# Substitutions in a minibinder against a B30.2/SPRY domain-containing protein

The target is a B30.2/SPRY domain-containing protein from Episquamata.

Target sequence: FSSLSSSAPTENITLDPDTAHPRLILSEDRKSVRQGEVRQDLPDNPERFDTQTYVLGCEGFTSGRHFWEVTVGSERGWWVGVARKSVKRKGVFSSGPMEGIWVFGKRGGLIRLFSPQVLLPLKRIRVALNYEGGRVSFYDADTAALLRAFPAASFSGETLQPFFYVSAKGHLALSEGRDRQGSRFAAEYASLCHLS

Starting binder sequence: RSLKEELFDFLDDFEEEFKMDGRKERDFMLDVFKKAREIIKTIDDNDELTKKLKEFFEEIAKSDKIKEFGLERYIEEIIEYIDEAAYLVKNQ

All structures and binding effects described here come from computation, not measurement.

## Glu25Gln

Binder Glu25, in helix 2, only grazes target Val92. On a first computed assessment, Glu25Gln seems to help binding, and it is carried forward. Gln25 is just as peripheral, but binder Arg73 gains a backbone hydrogen bond to target Ser94, and binder Ala85 meets target Leu110. The benefit may therefore be indirect.

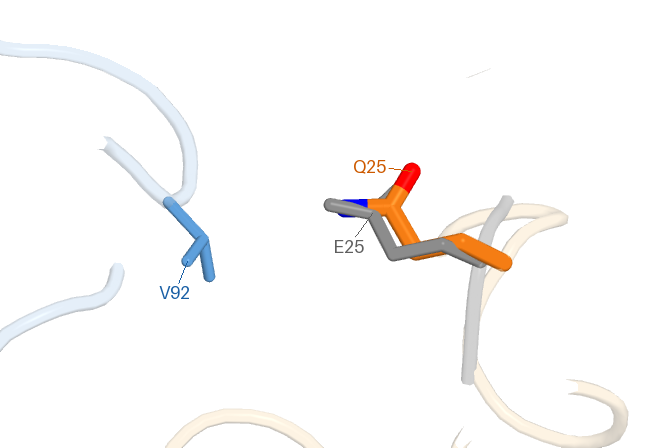
Glu25Gln beside target Val92, with the old side chain in gray, the new one in orange and the target in blue. Here and below, any dashes link polar atoms that lie close in one sampled model; the discussion ignores those that don't recur across predictions.

## Asp13Asn

Binder Asp13, in helix 1, lies against target Arg107, hydrogen-bonds to it through its own backbone, and bonds to the backbone of target Gly108. If the binder takes on Asp13Asn, its engagement is predicted to be severely impaired. Asn13 still contacts both residues, but binder Phe10 loses its packing against Arg107. This basic patch plausibly prefers a negative charge to a neutral amide.

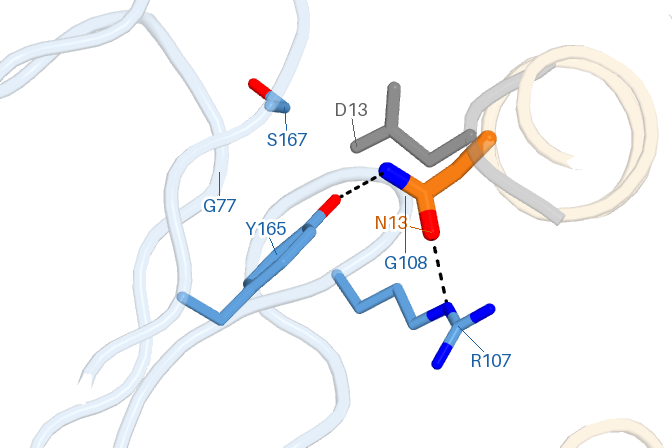
Asp13Asn with target Gly77, Arg107 and Gly108.

## Glu80Asp

Binder Glu80, in helix 5, makes marginal contact with target Arg112. Per the model, Glu80Asp probably impairs recognition of the target. Asp80 has no stable contact, and binder Tyr81 no longer rests against Arg112. The shorter acid may hold its charge too far from the arginine.

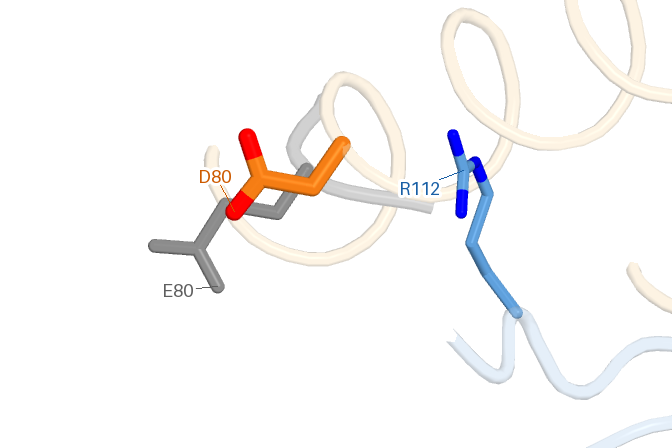
Glu80Asp with target Arg112.

## Glu6Lys

Binder Glu6, in helix 1, brushes target Gly109 and Leu110. Compared with the best design so far, the binder carrying Glu6Lys shows a predicted loss of affinity. Lys6 skims target Gly108, while binder Phe10 and Asp13 each lose a contact with target Arg107. A positive charge may be unwelcome near this basic loop.

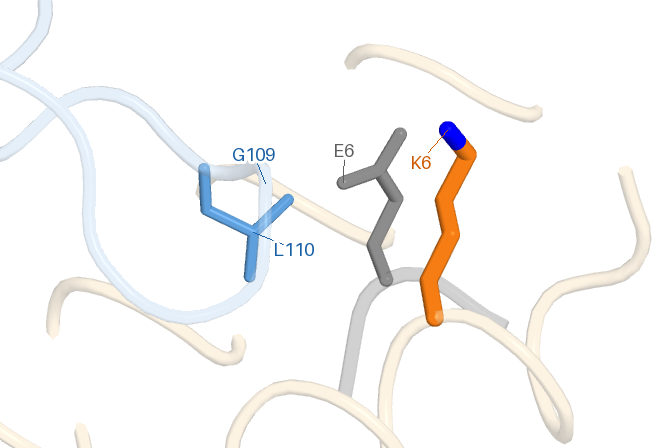
Glu6Lys with target Gly109 and Leu110.

## Glu17Asp

Binder Glu17, in helix 1, hydrogen-bonds to target Gln52 and forms a salt bridge with target Arg107. Under Glu17Asp, computed affinity goes up, and the substitution is kept alongside Gln25. Asp17 has the same partners, so the contacts do not explain the gain. A shorter side chain may give up less freedom on binding.

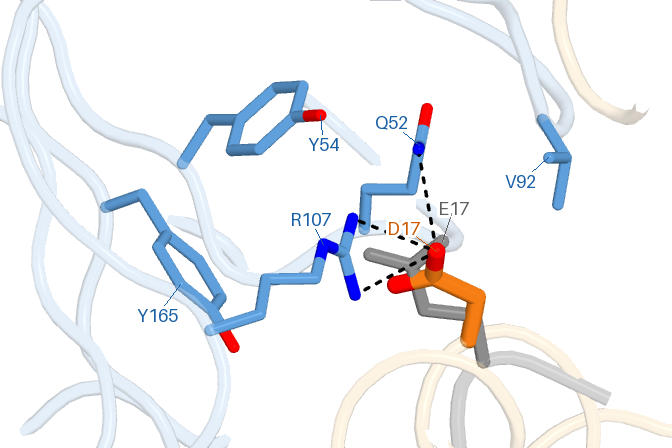
Glu17Asp with target Gln52, Val92 and Arg107.

## Asp13Glu + Phe14Val

Binder Asp13 and Phe14 both lie against target Arg107, and Asp13 now also pairs with target Arg76. Built from the best design so far, the Asp13Glu + Phe14Val variant is predicted to be much the weaker binder. Glu13 forms a salt bridge with Arg107 instead of Arg76 and loses its backbone hydrogen bond to Arg107, which Val14 still touches. The longer acid, the missing aromatic ring or both could be responsible.

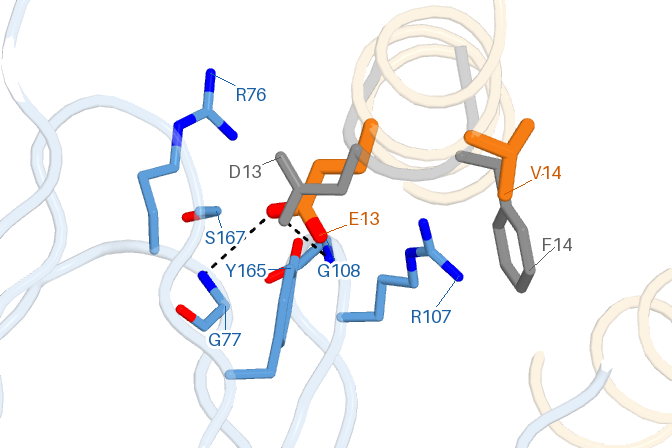
Asp13Glu + Phe14Val with target Arg76, Gly77, Arg107 and Gly108.

## Glu77Val + Tyr81Asn

In helix 5, binder Glu77 hydrogen-bonds to target Ser94 and Ser95, and binder Tyr81 rests against target Arg107 and Leu110. As modelled, Glu77Val + Tyr81Asn seems to hurt binding badly. Val77 scarcely reaches Ser94, and Asn81 only grazes Leu110. Two smaller side chains probably leave this helix poorly supported, although their effects cannot be separated.

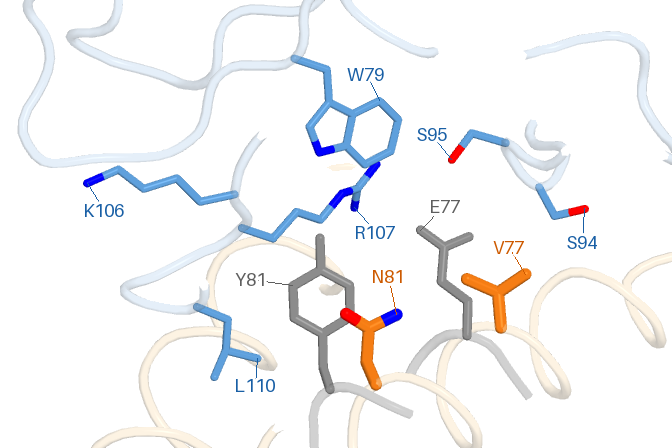
Glu77Val + Tyr81Asn with target Ser94, Ser95, Arg107 and Leu110.

## Glu6Lys with Asp17 in place

Binder Glu6 still sits at the edge of target Gly109 and Leu110. If the binder now takes on Glu6Lys, its engagement is expected to be impaired. Lys6 settles against Leu110, but binder Phe10 again parts from target Arg107, and binder Glu84 loses its salt bridge with target Arg112. The repeated result supports an electrostatic penalty.

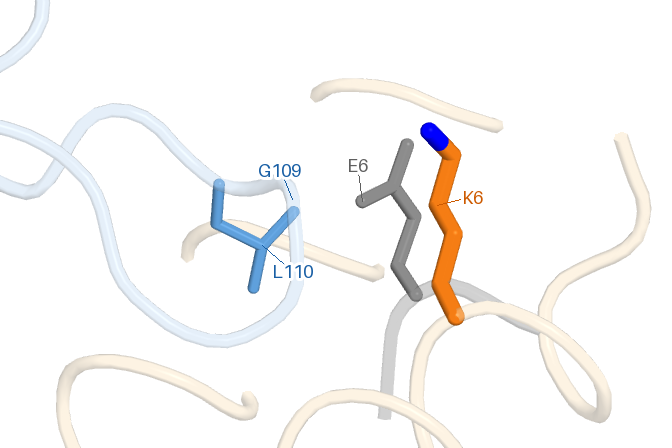
Glu6Lys near target Gly109 and Leu110.

## Met20Asp + Leu88Ala

Binder Met20, in the loop after helix 1, leans on target Arg23, while binder Leu88, in helix 5, lightly touches target Leu110. Per the model, Met20Asp + Leu88Ala probably enhances recognition, and both substitutions are carried forward. Asp20 forms salt bridges with target Arg23 and Arg39 and a hydrogen bond with target His21, whereas Ala88 remains marginal. Charge pairing is the likelier explanation, but neither substitution is tested alone.

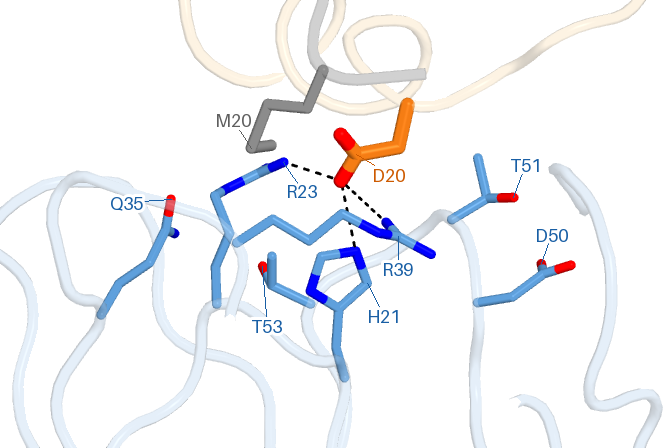
Met20Asp with target His21, Arg23 and Arg39.

## Glu6Leu + Glu77Met

Binder Glu6 borders target Gly109 and Leu110, and binder Glu77 hydrogen-bonds to target Ser94 and Ser95. Compared with the best design so far, Glu6Leu + Glu77Met shows essentially no change in predicted affinity and is not retained. Leu6 makes no lasting contact, and Met77 exchanges the serine bonds for packing against target Trp79. Nonpolar contact may compensate for the lost polar ones.

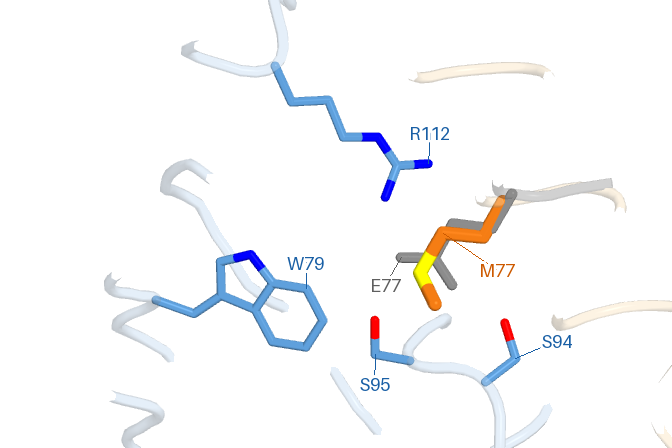
Glu77Met with target Trp79, Ser94 and Ser95.

## Asp21Leu

Binder Asp21, a loop residue, has only faint contact with target Thr51 and Val92. Under Asp21Leu, computed affinity drops sharply. Leu21 touches them no more closely, but the binder shifts on the target, and binder Asp13 loses its packing and backbone hydrogen bond with target Arg107. The aspartate may help shape the loop or contribute a favorable charge.

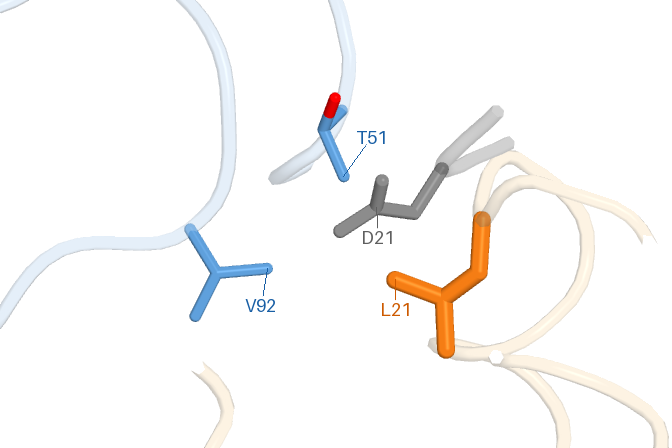
Asp21Leu with target Thr51 and Val92.

## Glu84Phe

Binder Glu84, in helix 5, forms a salt bridge with target Arg112. Built from the best design so far, the Glu84Phe variant is predicted to be neither clearly stronger nor weaker, so Glu84 stays. Phe84 spreads across target Leu110, Arg112, Leu113 and Phe114, while binder Asp13 loses its salt bridge with target Arg76. Added packing appears to offset the lost charge pairs.

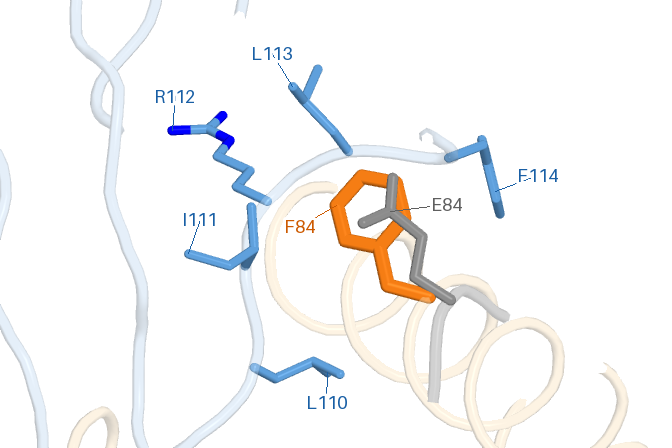
Glu84Phe with target Leu110, Arg112, Leu113 and Phe114.

## Asp21Gln + Arg73Phe

Binder Asp21 grazes target Thr51 and Val92, while binder Arg73, in helix 5, lies along target Met98 and pairs with target Glu99. In the calculation, Asp21Gln + Arg73Phe seems to hurt binding. Gln21 gains a hydrogen bond to Thr51, but Phe73 keeps neither the packing nor the salt bridge. Losing that charge pair may matter, though either substitution could contribute.

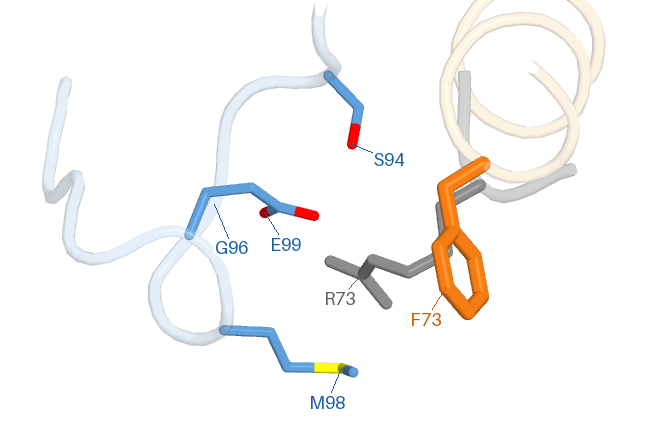
Arg73Phe with target Ser94, Met98 and Glu99.

## Glu6Phe + Arg73Phe

Binder Glu6 skirts target Gly109 and Leu110, and binder Arg73 engages target Met98 and Glu99. If the binder takes on Glu6Phe + Arg73Phe, its modelled engagement will likely be impaired. Phe6 meets Leu110 and Phe73 meets Met98, but the Glu99 salt bridge is gone. Both Phe73 variants also lose the hydrogen bond from binder Glu77 to target Ser94, which implicates position 73 without isolating it.

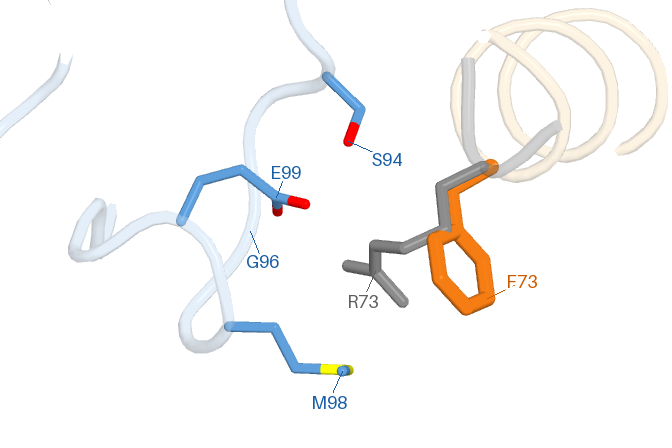
Arg73Phe near target Ser94, Gly96, Met98 and Glu99.

## Asp13Phe

Binder Asp13 pairs with target Arg76 and hydrogen-bonds with target Arg107 and Gly108. Per the model, Asp13Phe probably impairs recognition. The ring lies against target Gly77, Arg107, Gly108 and Ser167 but makes none of the polar bonds, and binder Asp17 loses its hydrogen bond to target Gln52. Packing seems to repay only part of the cost.

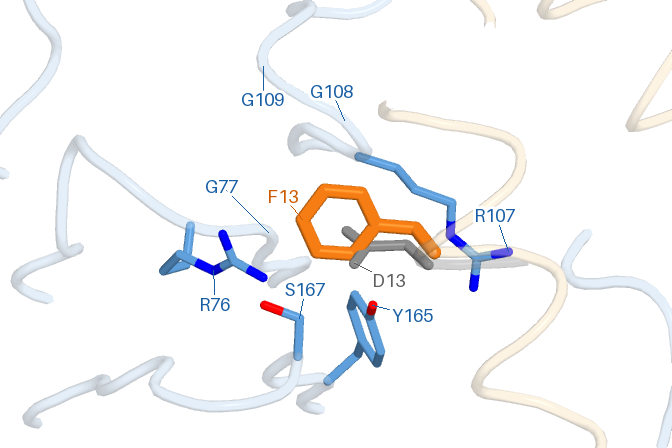
Asp13Phe with target Arg76, Gly77, Arg107, Gly108 and Ser167.

## Asp17His + Tyr74Asp

Binder Asp17 bonds to target Gln52 and Arg107, and both it and binder Tyr74, in helix 5, touch target Val92. Compared with the best design so far, Asp17His + Tyr74Asp shows a large predicted loss of affinity. The binder cannot be placed reliably, so its new contacts are unknown. Removing the acid beside Arg107 or putting a charge against nonpolar Val92 could each be costly.

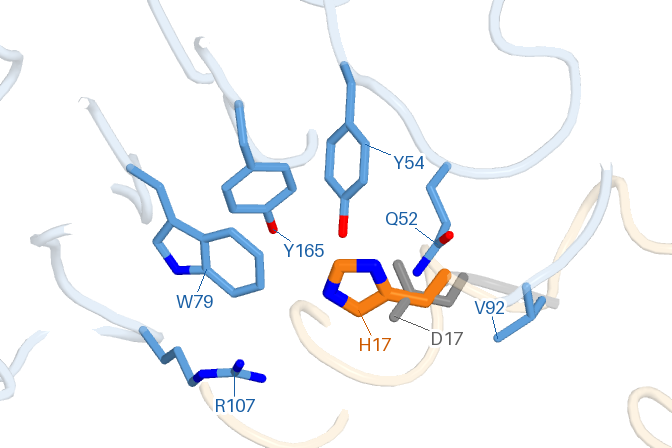
Asp17His with target Gln52, Val92 and Arg107.

## Asp13Asn with Asp17, Asp20 and Ala88 in place

Binder Asp13 contacts target Arg76, Arg107 and Gly108 in this background. Under Asp13Asn, predicted affinity again falls steeply, and this time no dependable bound arrangement emerges. Because asparagine is nearly the same size as aspartate, the two results point to the carboxylate as the important feature.

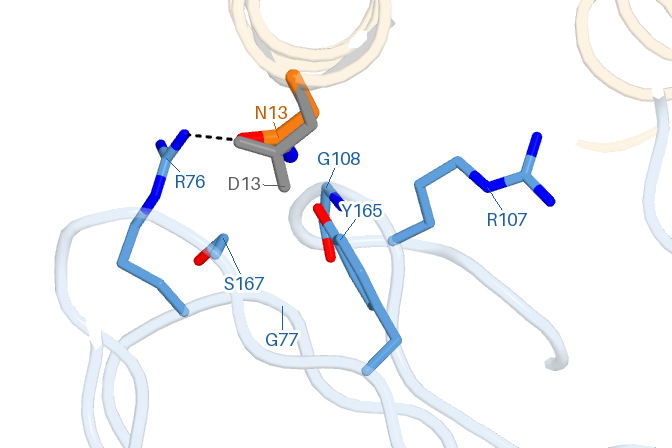
Asp13Asn with target Arg76, Arg107 and Gly108.

## Glu16Tyr + Asp17Gln

In helix 1, binder Glu16 pairs with target Arg23 and hydrogen-bonds to target Gln35 and the Ala168 backbone, while binder Asp17 engages target Gln52, Val92 and Arg107. Built from the best design so far, the Glu16Tyr + Asp17Gln variant is computed to be by far the weaker binder. Tyr16 hydrogen-bonds to Arg23 and Gln35, and Gln17 to Gln52, but both salt bridges disappear, as does that between binder Asp13 and target Arg76. Neutral hydrogen bonds apparently cannot replace the charges, though each substitution's share is unknown.

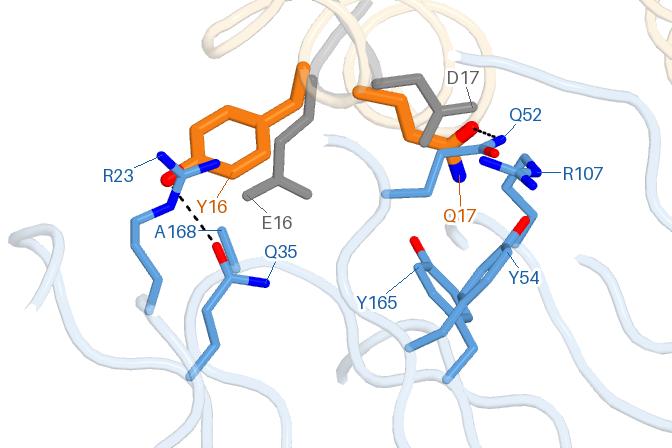
Glu16Tyr + Asp17Gln with target Arg23, Gln35, Gln52 and Arg107.

## Glu17Asp + Met20Asp + Glu25Gln + Leu88Ala

The best design overall carries these four substitutions and is predicted to bind far better than the starting design, with a confidently modelled interface.

Final binder sequence: RSLKEELFDFLDDFEEDFKDDGRKQRDFMLDVFKKAREIIKTIDDNDELTKKLKEFFEEIAKSDKIKEFGLERYIEEIIEYIDEAAYAVKNQ

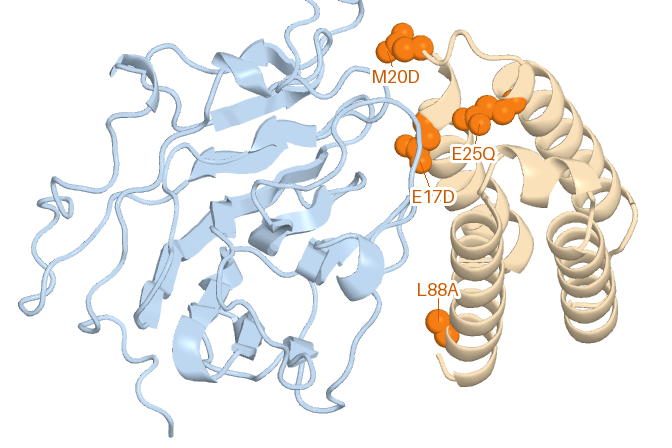
The final complex, with the target in pale blue, the binder in pale orange and side chains that differ from the start as orange spheres.

The predictions favor acidic side chains along binder helix 1 and the following loop, facing the target's arginines. Binder Asp13 pairs with target Arg76 and outperforms every replacement tried. At binder position 17, aspartate is preferred to glutamate opposite target Gln52 and Arg107. Binder Glu16 and Asp20 meet target Arg23, with Asp20 also reaching target Arg39, although the support for both comes from paired substitutions.

Aromatic side chains supply the surrounding packing: binder Phe10, Phe14 and Tyr81 against target Arg107, and binder Phe18 and Tyr74 against target Val92. In helix 5, a basic residue appears preferable at binder position 73, opposite target Glu99. Binder positions 77 and 84 seem able to trade polar bonds for packing, with methionine (tested alongside Glu6Leu) and phenylalanine respectively, but without a predicted gain.

The predictions disfavor neutralizing the binder's central acids, placing lysine at position 6 or leucine at position 21, shortening Glu80, and shrinking positions 77 and 81 together. Positions 6, 21 and 80 make little direct contact with the target, so sparse contact alone does not mean that a residue can be changed freely.